# Nanobody substitutions against a Streptomyces VOC family protein

Target, a VOC family protein from Streptomyces: MLGDSRGSSGDSVDDIDRAVGELAARGVVFERYEAFDQDAKGIAREAPGPAIAWFKDPAGNIVSVLQPNGT

Starting nanobody, numbered sequentially along the chain: QVQLQESGGGLVQAGSSLRLACAATGSSISILLAGWYRQAPGKQRGMVAIISSRGRTPYADSVKGRFTISRDNAKNTVYLQMNSLKPEDTATYYCHAFIRVGGRRRGSEGDYWGQGTQVTVSS

All structures and outcomes here were computed predictions, and none was checked by experiment.

Step 1. Leu33→Phe in CDR1 and Arg56→Ser in CDR2 together ranked worse than the starting design, which remained the baseline. Binder Leu33 had rested against target Pro50, while Arg56 had lain along target Ala35 and Phe36 and formed a salt bridge with Glu46. The variant could not be placed reliably on the target. Serine cannot supply that salt bridge, but the bulkier phenylalanine may also have contributed.

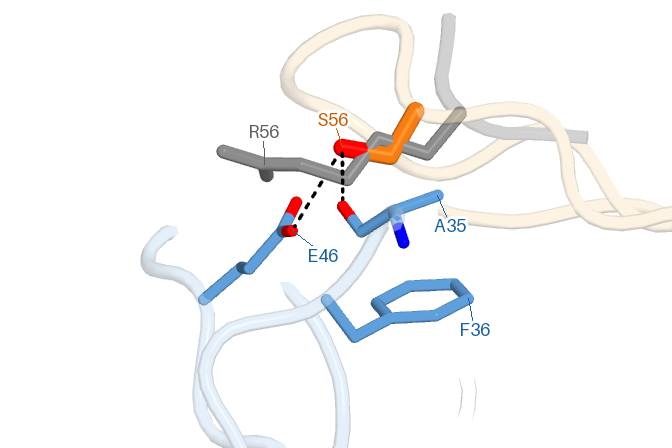
Arg56→Ser with target Ala35, Phe36 and Glu46, showing the old side chain in gray, the new one in orange and target residues in blue. Each close-up shows one of several predicted models, with close polar atoms joined by dashes; the text goes by what most predictions agree on, which may be fewer bonds.

Step 2. Leu33→Asn alone also ranked worse. The leucine had made a nonpolar contact with the ring of target Pro50, and with asparagine the binding geometry was uncertain. The two side chains are similar in size, so a polar amide was probably a poor match for this hydrophobic spot.

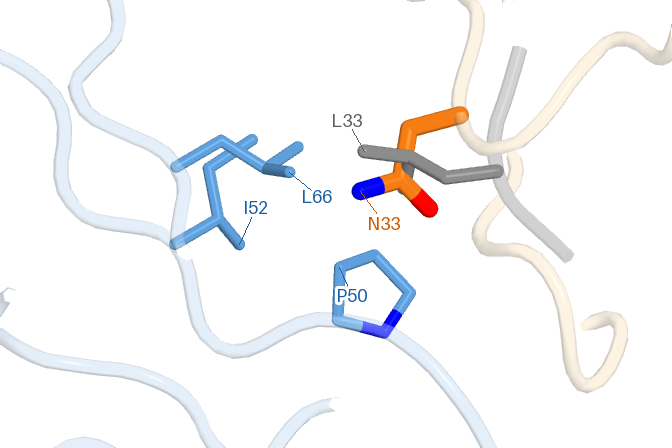
Leu33→Asn with target Pro50, Ile52 and Leu66.

Step 3. With Pro58→Leu in CDR2, the design ranked better and became the baseline. Proline had sat against target Tyr33 and Phe36, whereas leucine met Tyr33 and Trp54. A longer, more flexible aliphatic side chain plausibly fitted further into this aromatic cluster.

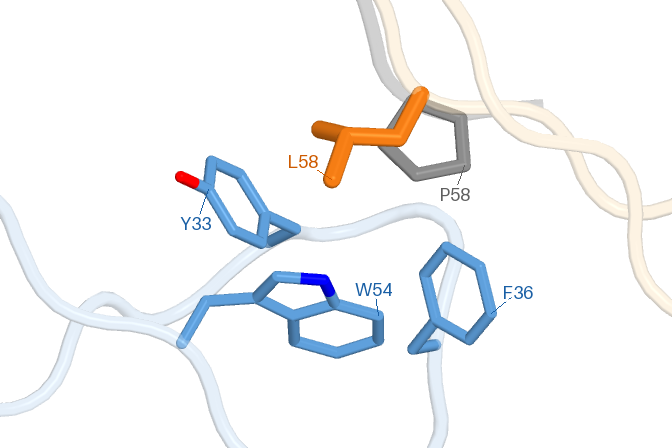
Pro58→Leu with target Tyr33, Phe36 and Trp54.

Step 4. Ser52→Gly in CDR2 ranked worse and was dropped. The serine had formed a hydrogen bond with target Glu46, and no dependable model of the variant complex emerged. Loss of the hydroxyl that served this carboxylate was a likely cause, although glycine may also have loosened the loop.

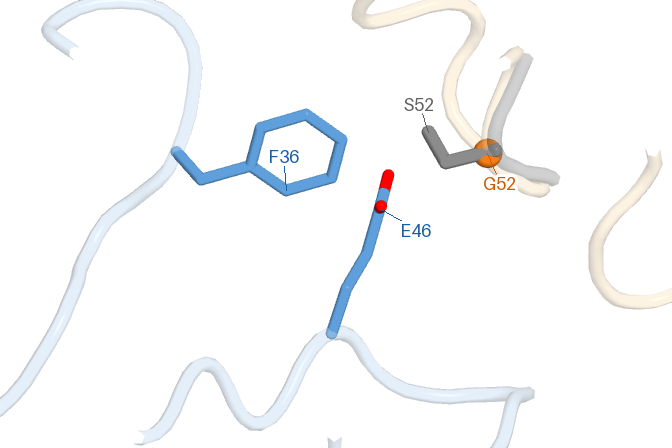
Ser52→Gly with target Phe36 and Glu46.

Step 5. Two CDR3 substitutions, His96→Arg and Gly107→Asp, ranked better, and both were carried forward. Histidine had made no consistent contact, while the longer arginine just reached target Gly10, Ser64 and Leu66. Position 107 had no lasting contact before or after. Elsewhere, binder Asp61 gained a salt bridge with target Lys56 and binder Glu109 settled against target Asn69, while binder Asp111 lost its hydrogen bond to target Ser12. The benefit may have come from a small shift across the interface, and it could not be assigned to either substitution.

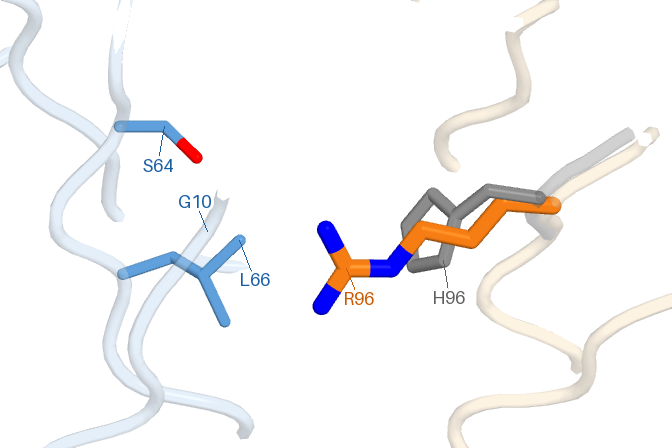
His96→Arg with target Gly10, Ser64 and Leu66.

Step 6. Combining Ser52→Phe and Leu58→Phe in CDR2 gave a design that ranked far worse. In the baseline, Ser52 had hydrogen-bonded to target Glu46, and Leu58 had nestled among target Tyr33, Phe36 and Trp54. The variant had no reliable placement. Phenylalanine cannot replace the serine's hydrogen bond, and either new ring may have crowded the site.

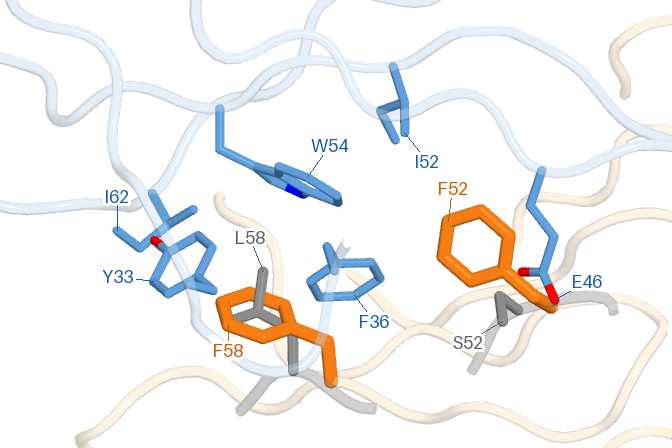
Leu58→Phe and Ser52→Phe with target Tyr33, Phe36, Glu46, Ile52, Trp54 and Ile62.

Step 7. Arg96→Leu with Glu109→His, both in CDR3, ranked far worse than the baseline. Leucine gave up the arginine's light contact with target Gly10, Ser64 and Leu66. Histidine, like the glutamate, lay against target Asn69 and hydrogen-bonded to its backbone. Binder Tyr37 also parted from target Ser9, and binder Asp61 lost its salt bridge with target Lys56. That bridge had appeared when Arg96 was introduced, which hinted at position 96 as the cause without isolating it.

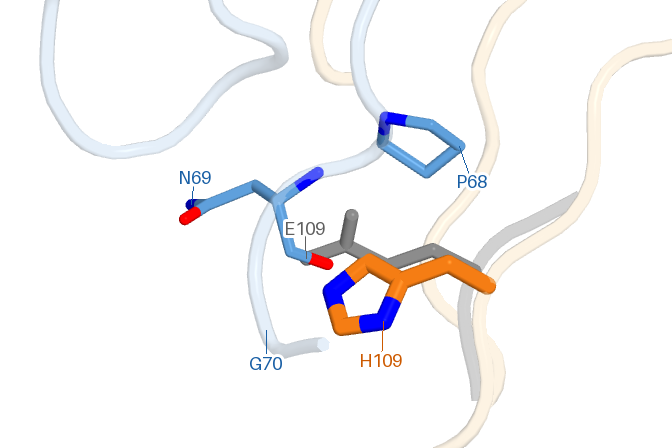
Glu109→His with target Pro68, Asn69 and Gly70.

Step 8. The CDR2 substitution Ser53→Gly ranked worse. Serine had leaned on target Pro48 and hydrogen-bonded to its backbone. Glycine instead used its own backbone to bond with target Glu46, and binder Tyr37 lost contact with target Ser9. The new bond apparently did not make up for the serine's hold on this target loop.

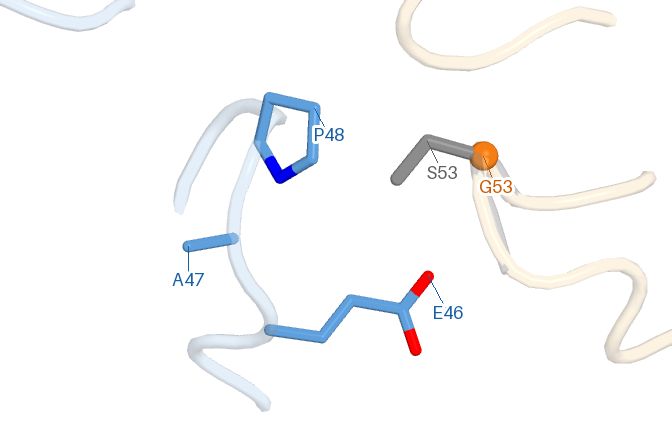
Ser53→Gly with target Glu46, Ala47 and Pro48.

Step 9. Arg54→Ala and Leu58→Asn, paired in CDR2, ranked far worse. Position 54 exchanged a hydrogen bond to the backbone of target Ala47 for one from its own backbone to target Glu46. Asn58 stayed beside target Tyr33 and Phe36 but lost Trp54. Binder Arg96 gained a salt bridge with target Asp11, yet binder Tyr37 and Ser53 no longer pressed against target Ser9 and Pro48, respectively, and binder Glu109 lost its bond to the backbone of target Asn69. A polar amide in the aromatic cluster was a plausible cost, though the alanine may have shared the blame.

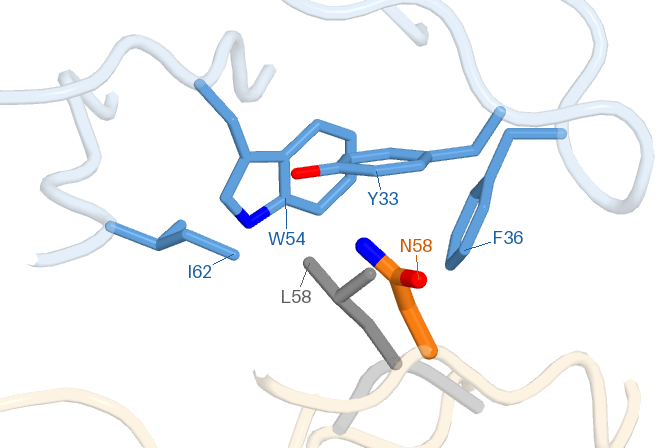
Leu58→Asn with target Tyr33, Phe36, Trp54 and Ile62.

Step 10. On its own, Leu58→Lys ranked far worse, so leucine stayed. It had contacted target Tyr33, Phe36 and Trp54, whereas the lysine variant could not be positioned with confidence. Burying a charge among these rings would be costly, which suggested that the patch favored an uncharged, hydrophobic partner.

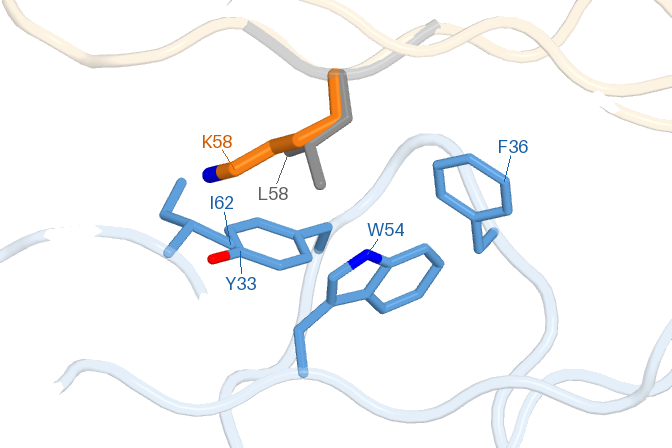
Leu58→Lys, laid onto the earlier design's pose, with target Tyr33, Phe36, Trp54 and Ile62.

Step 11. Arg54→Lys and Tyr59→Met in CDR2 ranked better, and the pair entered the baseline. Arginine had hydrogen-bonded to the backbone of target Ala47, while lysine lay against target Glu46 and bonded to it through its own backbone. Position 59 only grazed target Ile62 with either side chain. Binder Arg96 gained a salt bridge with target Asp11, and binder Tyr37 lost contact with target Ser9. Closer engagement of the target's acidic residues may have helped, but neither substitution was tested alone.

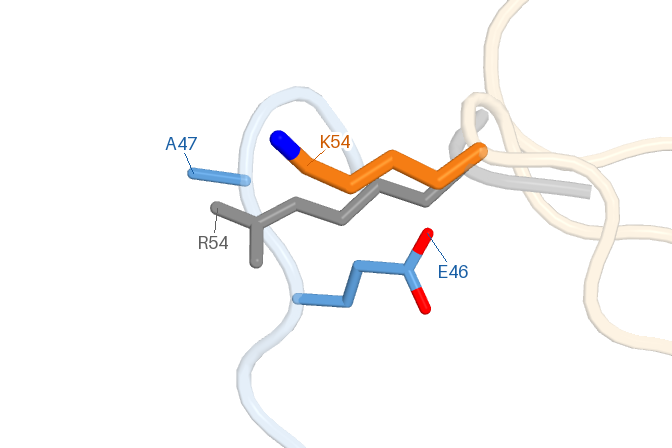
Arg54→Lys with target Glu46 and Ala47.

Step 12. Thr57→Ser in CDR2 and Arg100→Met in CDR3 left the ranking about the same and were not kept. Serine brushed target Ala35 and Phe36 much as threonine had, and methionine lost the arginine's faint contact with target Pro48. Both positions seemed peripheral enough to tolerate these changes.

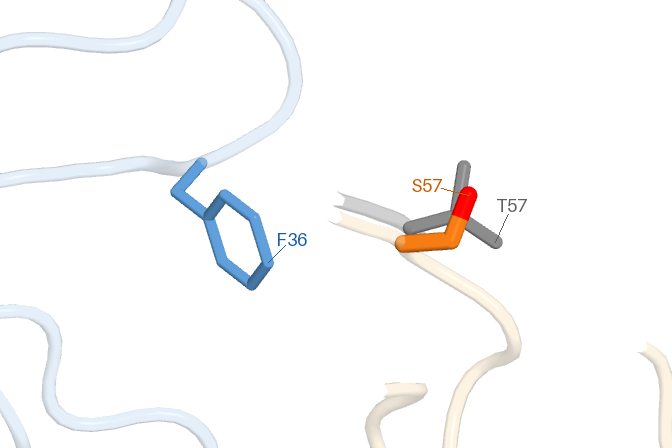
Thr57→Ser with target Phe36.

Step 13. With Leu58→Pro in CDR2 and Glu109→Asp in CDR3, the design ranked far worse. Leucine had contacted target Tyr33, Trp54 and Ile62, and proline met Phe36 in place of Ile62. The shorter aspartate only skimmed target Asn69, against which glutamate had rested. Binder Met47 gained a backbone-to-backbone hydrogen bond with target Ile62, while binder Lys54 lost its bond to target Glu46. The result agreed with the preference for leucine in step 3, although the reduced reach at position 109 may have added to it.

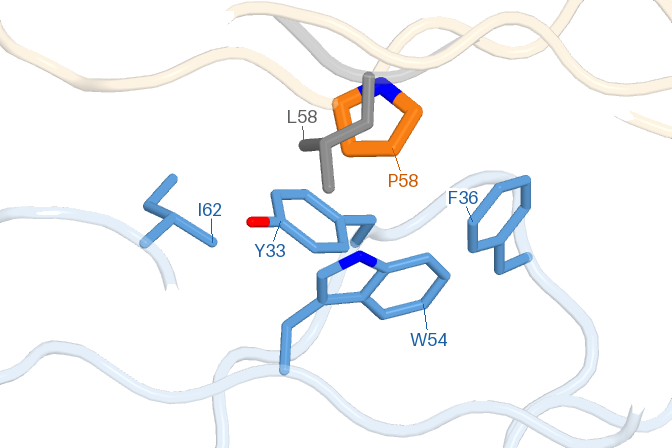
Leu58→Pro with target Tyr33, Phe36, Trp54 and Ile62.

Step 14. Ile50→Ala, a single substitution in CDR2, ranked far worse. Isoleucine had pressed against target Trp54, but alanine held no consistent contact. Binder Leu33, Met47 and Ser52 picked up contacts with target Ile52, Trp54 and Phe36, respectively, while binder Leu58 lost target Ile62. These rearrangements apparently could not replace a bulky hydrophobic side chain against the tryptophan ring.

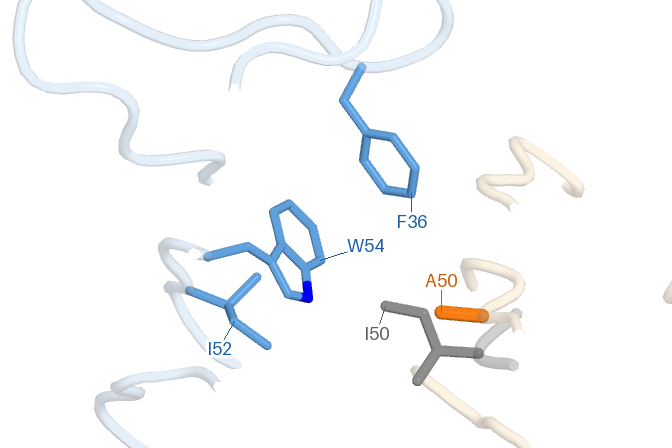
Ile50→Ala with target Phe36, Ile52 and Trp54.

Step 15. Leu33→Tyr in CDR1 together with Phe98→Trp in CDR3 ranked far worse. The tyrosine kept the contact with target Pro50 and added Ile52, and the tryptophan met target Pro50, Leu66 and Pro68 just as phenylalanine had. Binder Arg96 lost its salt bridge with target Asp11. The contacts at the substituted positions did not explain so large a drop, though the bigger rings may have disturbed the fit nearby.

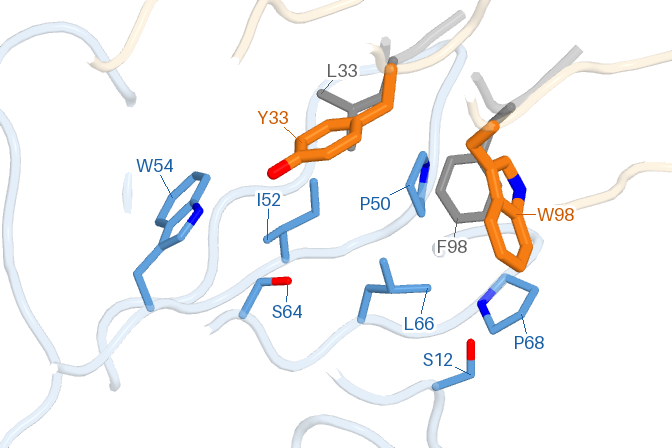
Phe98→Trp and Leu33→Tyr with target Ser12, Pro50, Ile52, Trp54, Ser64, Leu66 and Pro68.

Step 16. A design carrying Ile50→Thr in CDR2 and Phe98→Leu in CDR3 also ranked far worse. Threonine lost the isoleucine's contact with target Trp54, and leucine kept target Pro50 but no longer reached Leu66 or Pro68. Binder Trp113 gained a contact with target Ser9, while the salt bridge from binder Arg96 to target Asp11 disappeared. Both substitutions reduced hydrophobic coverage, so either could have driven the drop.

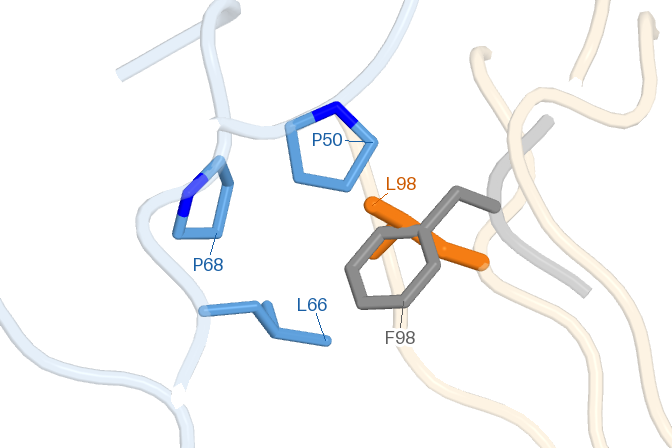
Phe98→Leu with target Pro50, Leu66 and Pro68.

Step 17. Ser52→Asn in CDR2 ranked about level with the baseline, which kept its serine. Asparagine preserved the hydrogen bond to target Glu46, although binder Lys54 lost both its backbone bond and its close contact with that residue. Set beside the glycine and phenylalanine variants, this suggested that position 52 needed a compact hydrogen-bond donor, a role either serine or asparagine could fill.

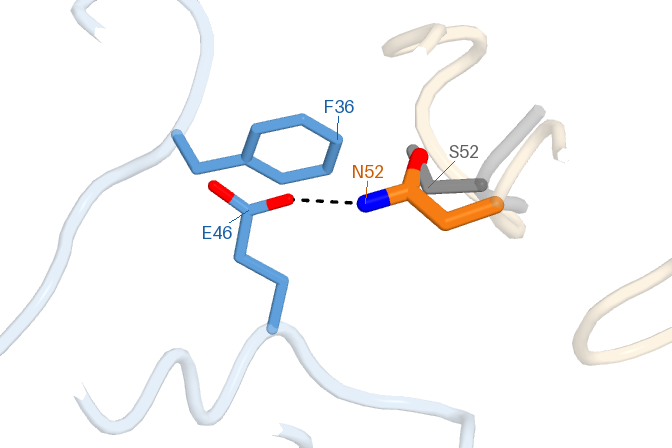
Ser52→Asn with target Phe36 and Glu46.

The best design overall was the baseline from step 11, which carried Arg54→Lys, Pro58→Leu, Tyr59→Met, His96→Arg and Gly107→Asp. It ranked far better than the starting design, and its interface was predicted with confidence.

Final nanobody: QVQLQESGGGLVQAGSSLRLACAATGSSISILLAGWYRQAPGKQRGMVAIISSKGRTLMADSVKGRFTISRDNAKNTVYLQMNSLKPEDTATYYCRAFIRVGGRRRDSEGDYWGQGTQVTVSS

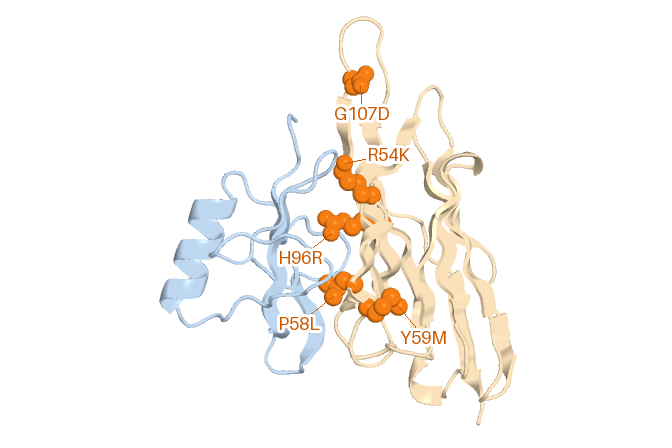
The whole final complex, with the target in pale blue, the binder in pale orange and the side chains that differ from the start as orange spheres.

Against this target, the predictions favored sizeable aliphatic side chains at binder positions 50 and 58, with Ile50 on target Trp54 and Leu58 among target Tyr33, Trp54 and Ile62. Single substitutions supported both choices. A second hydrophobic patch was covered by binder Leu33 on target Pro50 and binder Phe98 across target Pro50, Leu66 and Pro68. Every design that replaced either residue ranked worse, although position 98 was changed only in pairs.

At the target loop from Glu46 to Pro48, the predictions favored small polar side chains on the binder: serine or asparagine at 52 and serine at 53. Binder Lys54 and Arg56 also engaged target Glu46, and further salt bridges joined binder Arg96 to target Asp11 and binder Asp61 to target Lys56, while binder Glu109 rested against target Asn69. The individual worth of these charged residues was never isolated.

The changes most clearly disfavored in the binder were truncation at 50, lysine or proline at 58, a polar amide at 33, and glycine at 52 or 53. Larger aromatic side chains at 33, 52, 58 and 98 also appeared only in designs that ranked worse, though always alongside a second substitution.